Mutating a nanobody against a DUF305 domain-containing protein

The target was a DUF305 domain-containing protein from Cylindrospermum sp. FACHB-282.

Target sequence: MHSGMMGMNVNIDSLKNAADFDKDFIRQMVPHHQSAVMMAQTVLKNATHPQIRHLAQAIIKSQTAEIQQMQQWYQTWS

Starting nanobody, numbered sequentially along the chain: QVQLVESGGGLVQAGGSLRLSCAASGSISNFLQMGWYRQAPGKQRELVAAIYGAGLINYADSVKGRFTLSRDNAKNTVYLQMNSLKPEDTAVYYCNVLAGLNYWGQGTQVTVSS

All structures and changes in binding described here were computed, and none was measured.

Design 1. G53Q/N102Q altered two binder loops. Gly53, in CDR2, had a backbone hydrogen bond with target Gln71. Asn102, in CDR3, hydrogen-bonded to target Gln34 and Gln41 and lay against Met38. The predicted effect was strongly negative, and the binder could not be placed reliably. Glutamine carries the same amide as asparagine one carbon farther out, which may have misaligned the bonds at 102, although the two mutations were not separated.

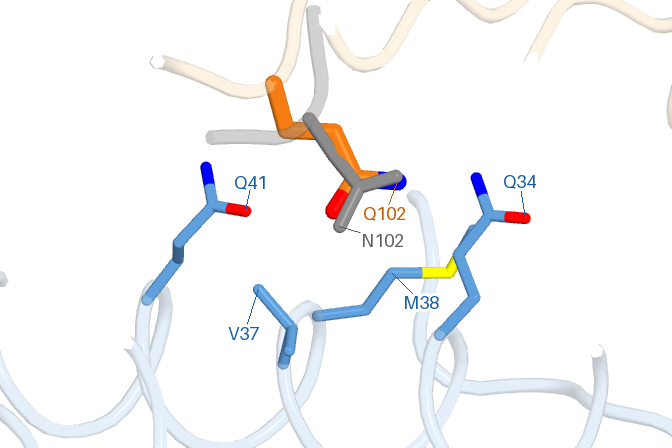
N102Q overlaid on the earlier pose near target Gln34, Met38 and Gln41, with the old side chain gray, the new one orange and target residues blue. In every panel, a dashed line is a polar contact in that particular model; the text counts only contacts that most of the models share.

Design 2. L98I/G100D changed CDR3 of the starting binder, where Leu98 rested on target Gln34 and Gly100 made a backbone hydrogen bond to Thr64. The pair had a strongly negative predicted effect and gave no dependable pose. Isoleucine branches closer to the backbone than leucine and might have crowded the loop, but either mutation could have been responsible.

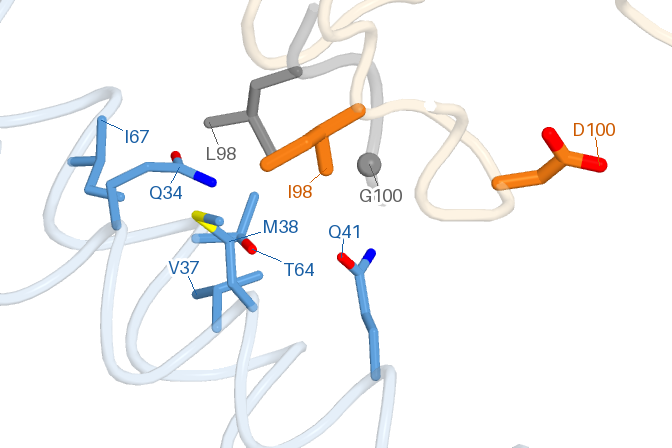
L98I/G100D with target Gln34, Thr64 and Ile67.

Design 3. Y52V/N96T replaced two hydrogen-bond partners of target Gln34. Binder Tyr52, in CDR2, also packed against target Val30 and Gln71, while Asn96 lay in CDR3. The predicted effect was sharply negative, with no credible complex. Both replacements were short and branched, so they probably could not reach Gln34 as the original residues had.

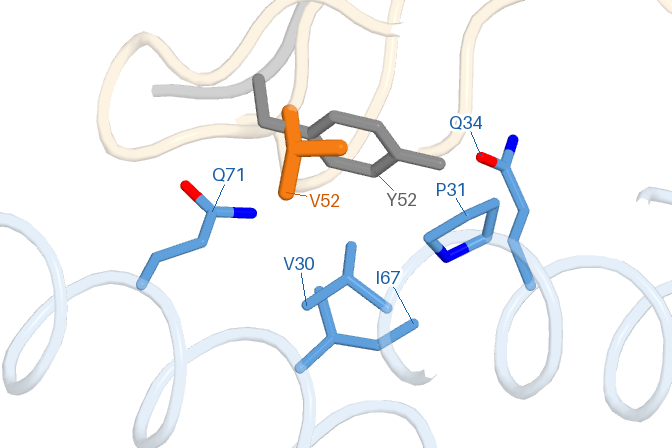
Y52V overlaid on the earlier pose, near target Val30, Gln34 and Gln71.

Design 4. In L32I/N58V, the outgoing binder residues were Leu32 of CDR1, which lay on target Gln68 and had a backbone hydrogen bond with Gln71, and Asn58 of CDR2, which bonded to the backbone of Arg27. The predicted effect was positive, making this the best design so far. Ile32 kept only the Gln68 contact, and Val58 just grazed target Arg27 and Pro31. Binder Tyr52 gained packing on Ile67, while Gly100 lost its bond to Thr64. With hydrogen bonds lost and little added, the contacts did not readily explain the gain.

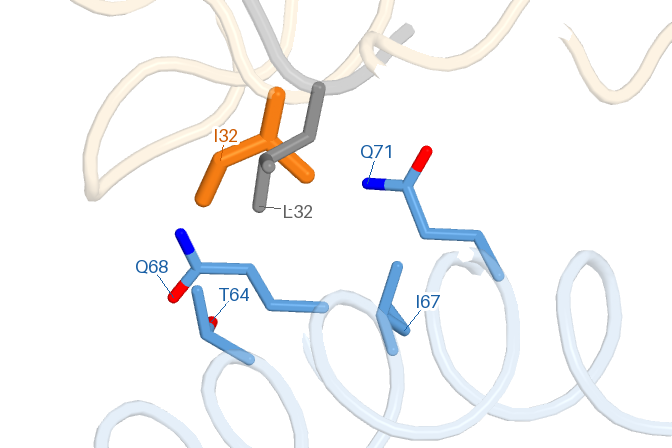
L32I beside target Ile67, Gln68 and Gln71.

Design 5. G53Y/L56V was added to design 4. In the binder's CDR2, Gly53 bonded through its backbone to target Gln71, and Leu56 covered Val30, Gln71 and Tyr74. The predicted effect was heavily negative, and the pose became uncertain. Valine may have been too short to cover that largely nonpolar patch, or the tyrosine ring may have been hard to accommodate at 53.

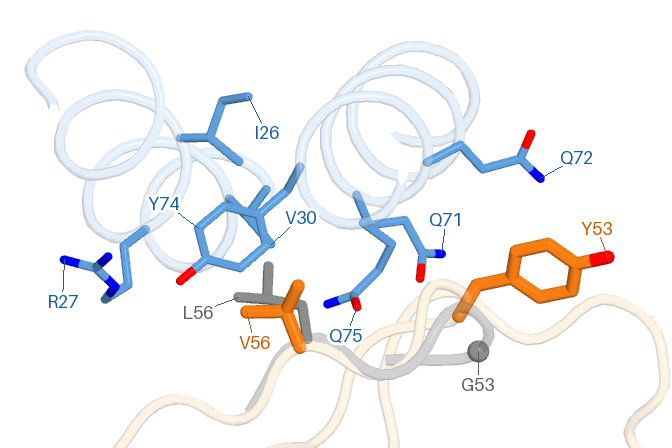
G53Y/L56V overlaid on the earlier pose, near target Val30, Gln71 and Tyr74.

Design 6. L56F/V58N, also built on design 4, put an aromatic ring in place of binder Leu56, which contacted target Val30, Gln71 and Tyr74. It also restored asparagine at 58, where valine only brushed Arg27 and Pro31. A large negative effect was predicted, with no reliable placement. Reversing N58V may have removed an earlier benefit, or phenylalanine may have fitted the patch poorly.

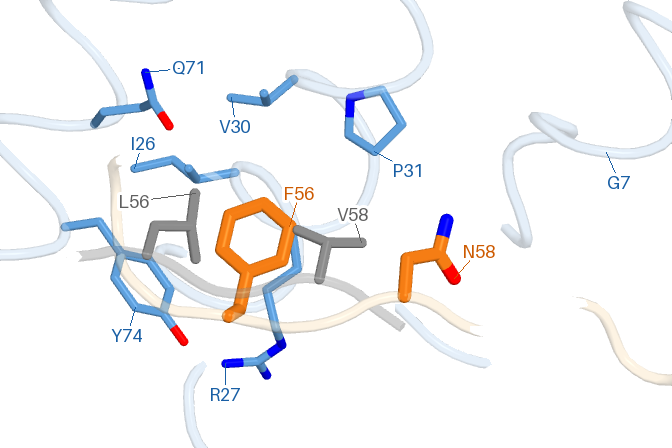
L56F/V58N with target Arg27, Val30, Pro31 and Tyr74.

Design 7. I32L/L56W returned leucine to binder position 32, where isoleucine touched target Gln68, and replaced Leu56 over Val30, Gln71 and Tyr74. Here the predicted effect was positive, and this became the best design so far. Trp56 kept those contacts and extended to target Ile26 and Arg27, while Leu32 packed on Ile67 and Gln68 and regained its backbone bond to Gln71. Elsewhere in the binder, Tyr52 traded target Ile67 for Pro31, Ala54 reached Tyr74, and Gly100 recovered its bond to Thr64. The broad indole ring plausibly buried more nonpolar surface, though the restored leucine could have shared the credit.

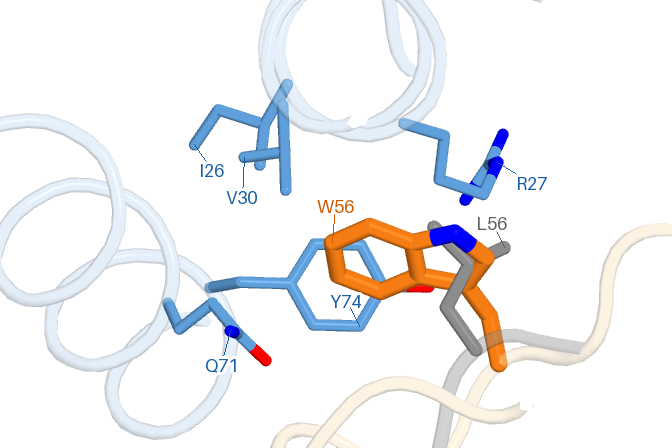
L56W, with the old binder overlaid on the new pose, among target Ile26, Arg27, Val30, Gln71 and Tyr74.

Design 8. A50I/N102L placed two larger nonpolar side chains in design 7. Binder Ala50, in CDR2, had no consistent contact with the target, whereas Asn102 bonded to target Gln34 and Gln41 and touched Met38. The predicted effect was strongly negative, leaving no trustworthy pose. Leucine resembles asparagine in shape, but its side chain cannot form hydrogen bonds, which was a likely cost. Crowding by Ile50 could not be excluded.

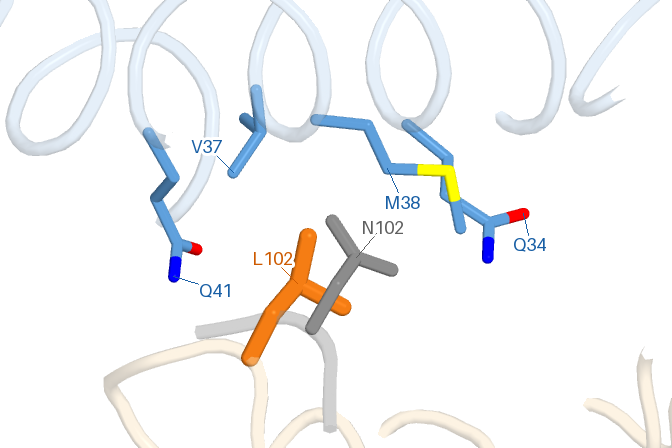
N102L beside target Gln34, Met38 and Gln41.

Design 9. A54S/W56L changed neighboring CDR2 residues of design 7. Ala54 lay against target Gln71, Tyr74 and Gln75, with a backbone bond to Gln71, and Trp56 spanned Ile26, Arg27, Val30, Gln71 and Tyr74. Together the mutations were predicted to have a large negative effect, and no convincing complex emerged. Leucine had been tolerated at 56 earlier, so the smaller side chain may not have been the whole cause. A serine hydroxyl might also have been unwelcome in the close packing at 54.

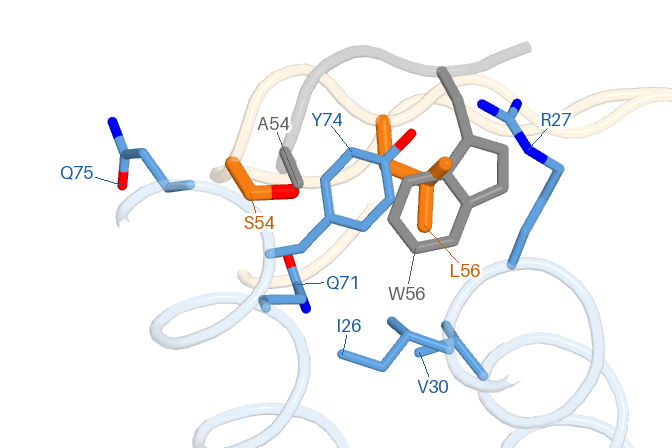
A54S/W56L with target Val30, Gln71, Tyr74 and Gln75.

Design 10. G100D was made alone on design 7, replacing the CDR3 glycine whose backbone bonded to target Thr64. Its predicted effect was positive, so it was carried forward in the best design so far. Asp100 only skimmed target Ile60 and Thr64, the backbone bond disappeared, and binder Leu101 lost contact with Ile60. These contacts did not account for the improvement, though a less flexible loop was one possibility. In hindsight, L98I became the likelier problem in design 2, allowing for the different background.

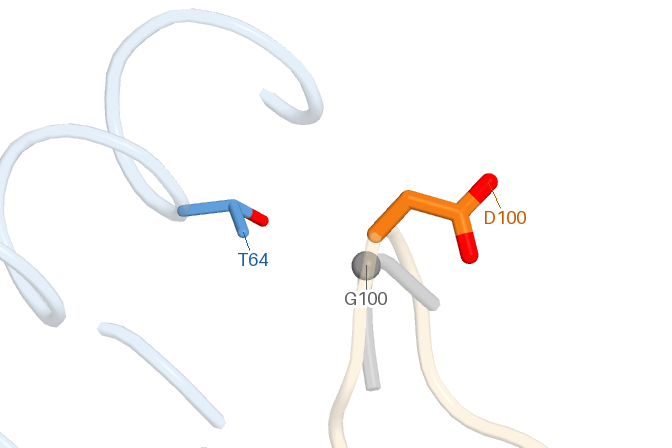
G100D next to target Thr64.

Design 11. Y52V was introduced by itself into design 10. Binder Tyr52 packed on target Val30, Pro31 and Gln71 and hydrogen-bonded to Gln34. The predicted effect was severely negative, and the binder had no well-defined position. This single mutation showed that losing the tyrosine was enough to undermine the modelled complex, probably because valine supplied neither the ring's surface nor its hydroxyl.

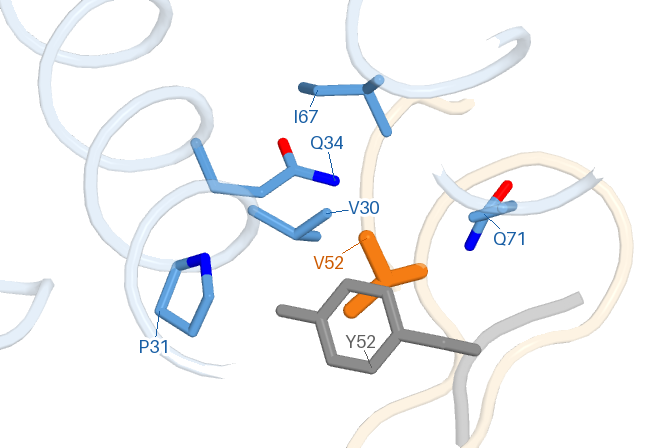
Y52V near target Val30, Pro31, Gln34 and Gln71.

Design 12. A99T enlarged a CDR3 residue of design 10 that made only glancing contact with target Thr64. The predicted effect proved strongly negative. Thr99 touched Thr64 just as lightly, but binder Gln33, Tyr52 and Asn96 all lost their hydrogen bonds to target Gln34. The branched side chain may have shifted the loop or the binder's seating, showing how a peripheral mutation could disturb bonds elsewhere.

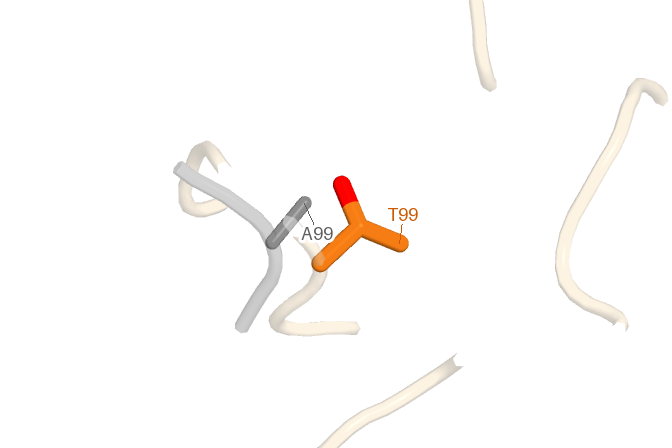
A99T, with no target residue close enough to be drawn.

Design 13. G53Q/L101M was also made on design 10, in which binder Gly53 had its backbone bond with target Gln71 and Leu101, in CDR3, rested on Gln41. A positive effect was predicted, and the pair was kept in the best design so far. Gln53 preserved the backbone bond, and Met101 still packed on Gln41. Flexible methionine might have fitted more snugly, but the unchanged contacts neither explained the gain nor assigned it to one mutation. Since glutamine was acceptable at 53 here, N102Q became the main suspect in design 1.

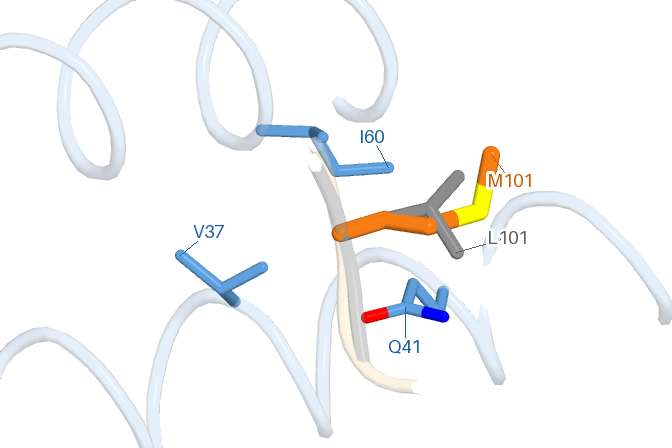
L101M beside target Val37, Gln41 and Ile60.

Design 14. Y52L/W56A removed both aromatic rings from CDR2 of design 13. Tyr52 contacted target Val30, Pro31, Gln34 and Gln71, and Trp56 covered the adjoining surface out to Ile26 and Tyr74. The predicted effect was deeply negative, without a reliable pose. The smaller side chains probably left much of the surface around Val30 uncovered, and leucine could not replace the hydrogen bond to Gln34.

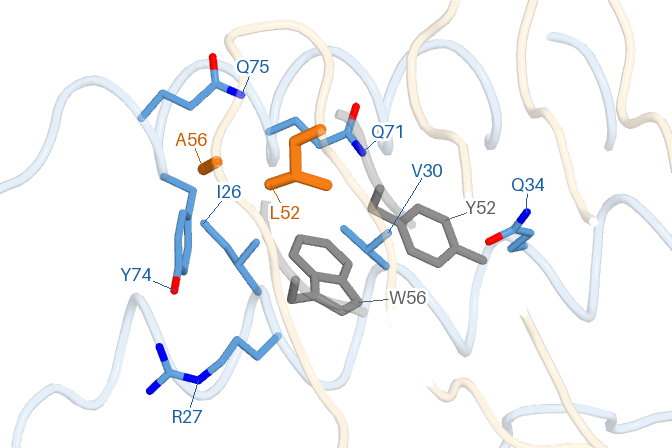
Y52L/W56A with target Ile26, Val30, Gln34, Gln71 and Tyr74.

Design 15. Y52F/N102D made two chemically small changes to design 13. Binder Tyr52 and Asn102 both hydrogen-bonded to target Gln34, and Asn102 also bonded to Gln41. For this pair the predicted effect was strongly negative, and the placement was unreliable. Phenylalanine lacks the hydroxyl, while aspartate swaps a hydrogen-bond donor for a charged acceptor. Keeping the shapes apparently did not suffice, although the loss could not be divided between the sites.

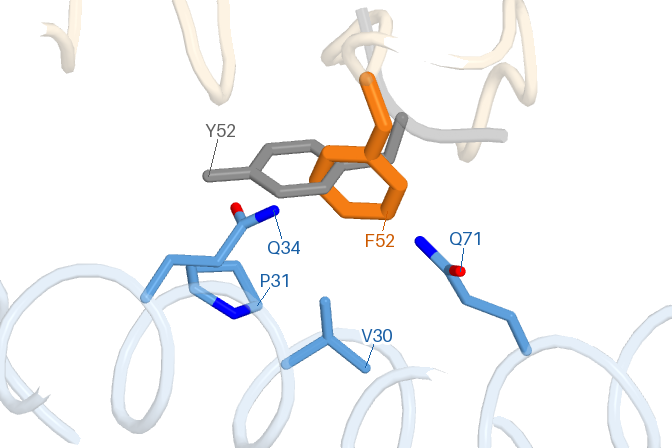
Y52F near target Val30, Pro31, Gln34 and Gln71.

Design 16. L98Y, alone on design 13, replaced the CDR3 leucine that packed against target Gln34 and Ile67. It had a large negative predicted effect and yielded no credible pose. The longer, rigid tyrosine probably did not fit there. Taken with the suspicion about isoleucine in design 2, this suggested a site sensitive to shape as well as size.

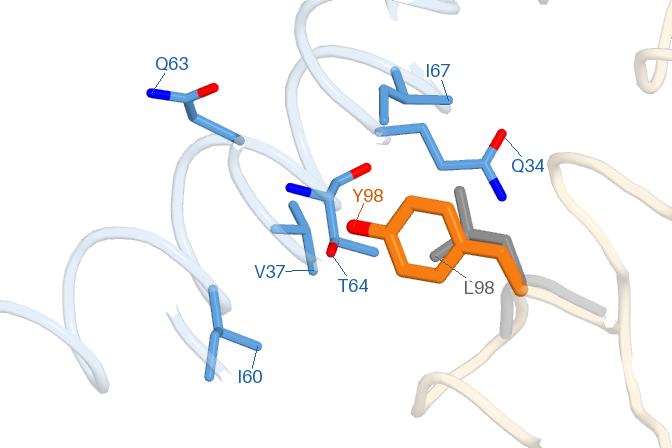
L98Y overlaid on the earlier pose, near target Gln34, Val37, Thr64 and Ile67.

Design 17. Q53G/M101S shortened two side chains of design 13. Gln53 had the backbone bond with target Gln71, and Met101 lay on Gln41. The predicted effect was strongly negative, even though Gly53 kept the bond and Ser101 still touched Gln41. Glycine had served at 53 through design 10, so the small, polar serine was the likelier cause, perhaps because it buried less surface than leucine or methionine.

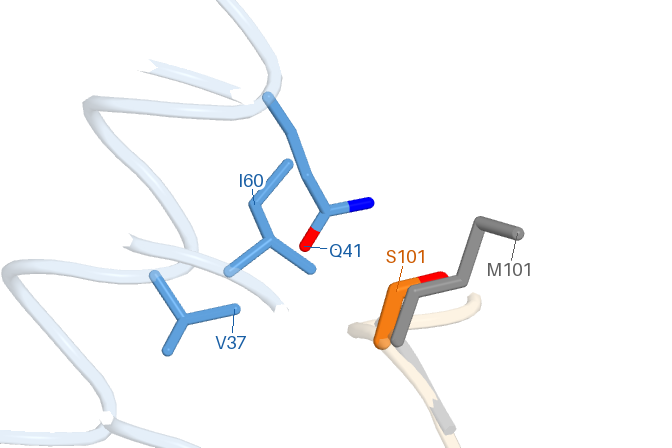
M101S beside target Val37, Gln41 and Ile60.

Design 13 was the best overall, with a confidently modelled interface and a large positive predicted effect relative to the start. It carried G53Q/L56W/N58V/G100D/L101M.

Final nanobody: QVQLVESGGGLVQAGGSLRLSCAASGSISNFLQMGWYRQAPGKQRELVAAIYQAGWIVYADSVKGRFTLSRDNAKNTVYLQMNSLKPEDTAVYYCNVLADMNYWGQGTQVTVSS

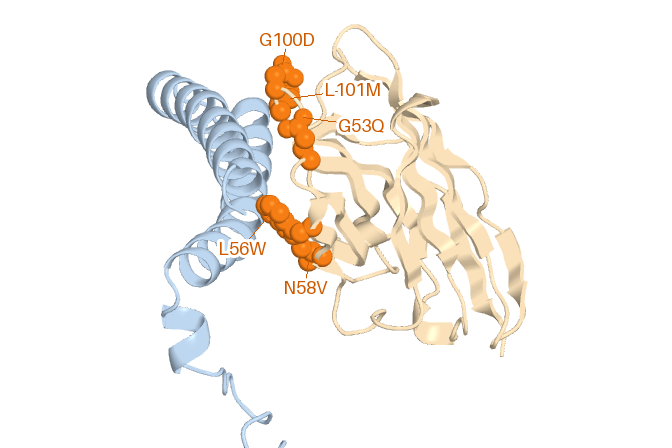
The final complex, with the target pale blue, the binder pale orange and the side chains that differ from the start shown as orange spheres.

On this helical target surface, the predictions favored precise hydrogen bonding surrounded by close packing. Target Gln34 was the polar center, engaged by binder Gln33, Tyr52, Asn96 and Asn102, with Asn102 also bonding to Gln41. Tyrosine at 52 and asparagine at 102 were preferred, since every design that replaced either fared much worse, although only Y52V was isolated. Target Gln71 was held by backbone bonds from binder positions 32, 53 and 54.

For packing, the favored binder had tryptophan at 56 over the target patch from Ile26 and Val30 to Tyr74, leucine at 98 against Gln34 and Ile67, and a long nonpolar side chain at 101 against Gln41. Its framework residues Tyr37 and Trp104 covered target Met38 but were never varied. Binder Val58, Asp100 and the Gln53 side chain arrived in improving designs for reasons the contacts left unclear.

The predictions argued against shrinking the CDR2 aromatics, placing tyrosine at 98 or threonine at 99, and probably against serine at 101. Above all, they favored leaving the hydrogen bonds around target Gln34 undisturbed.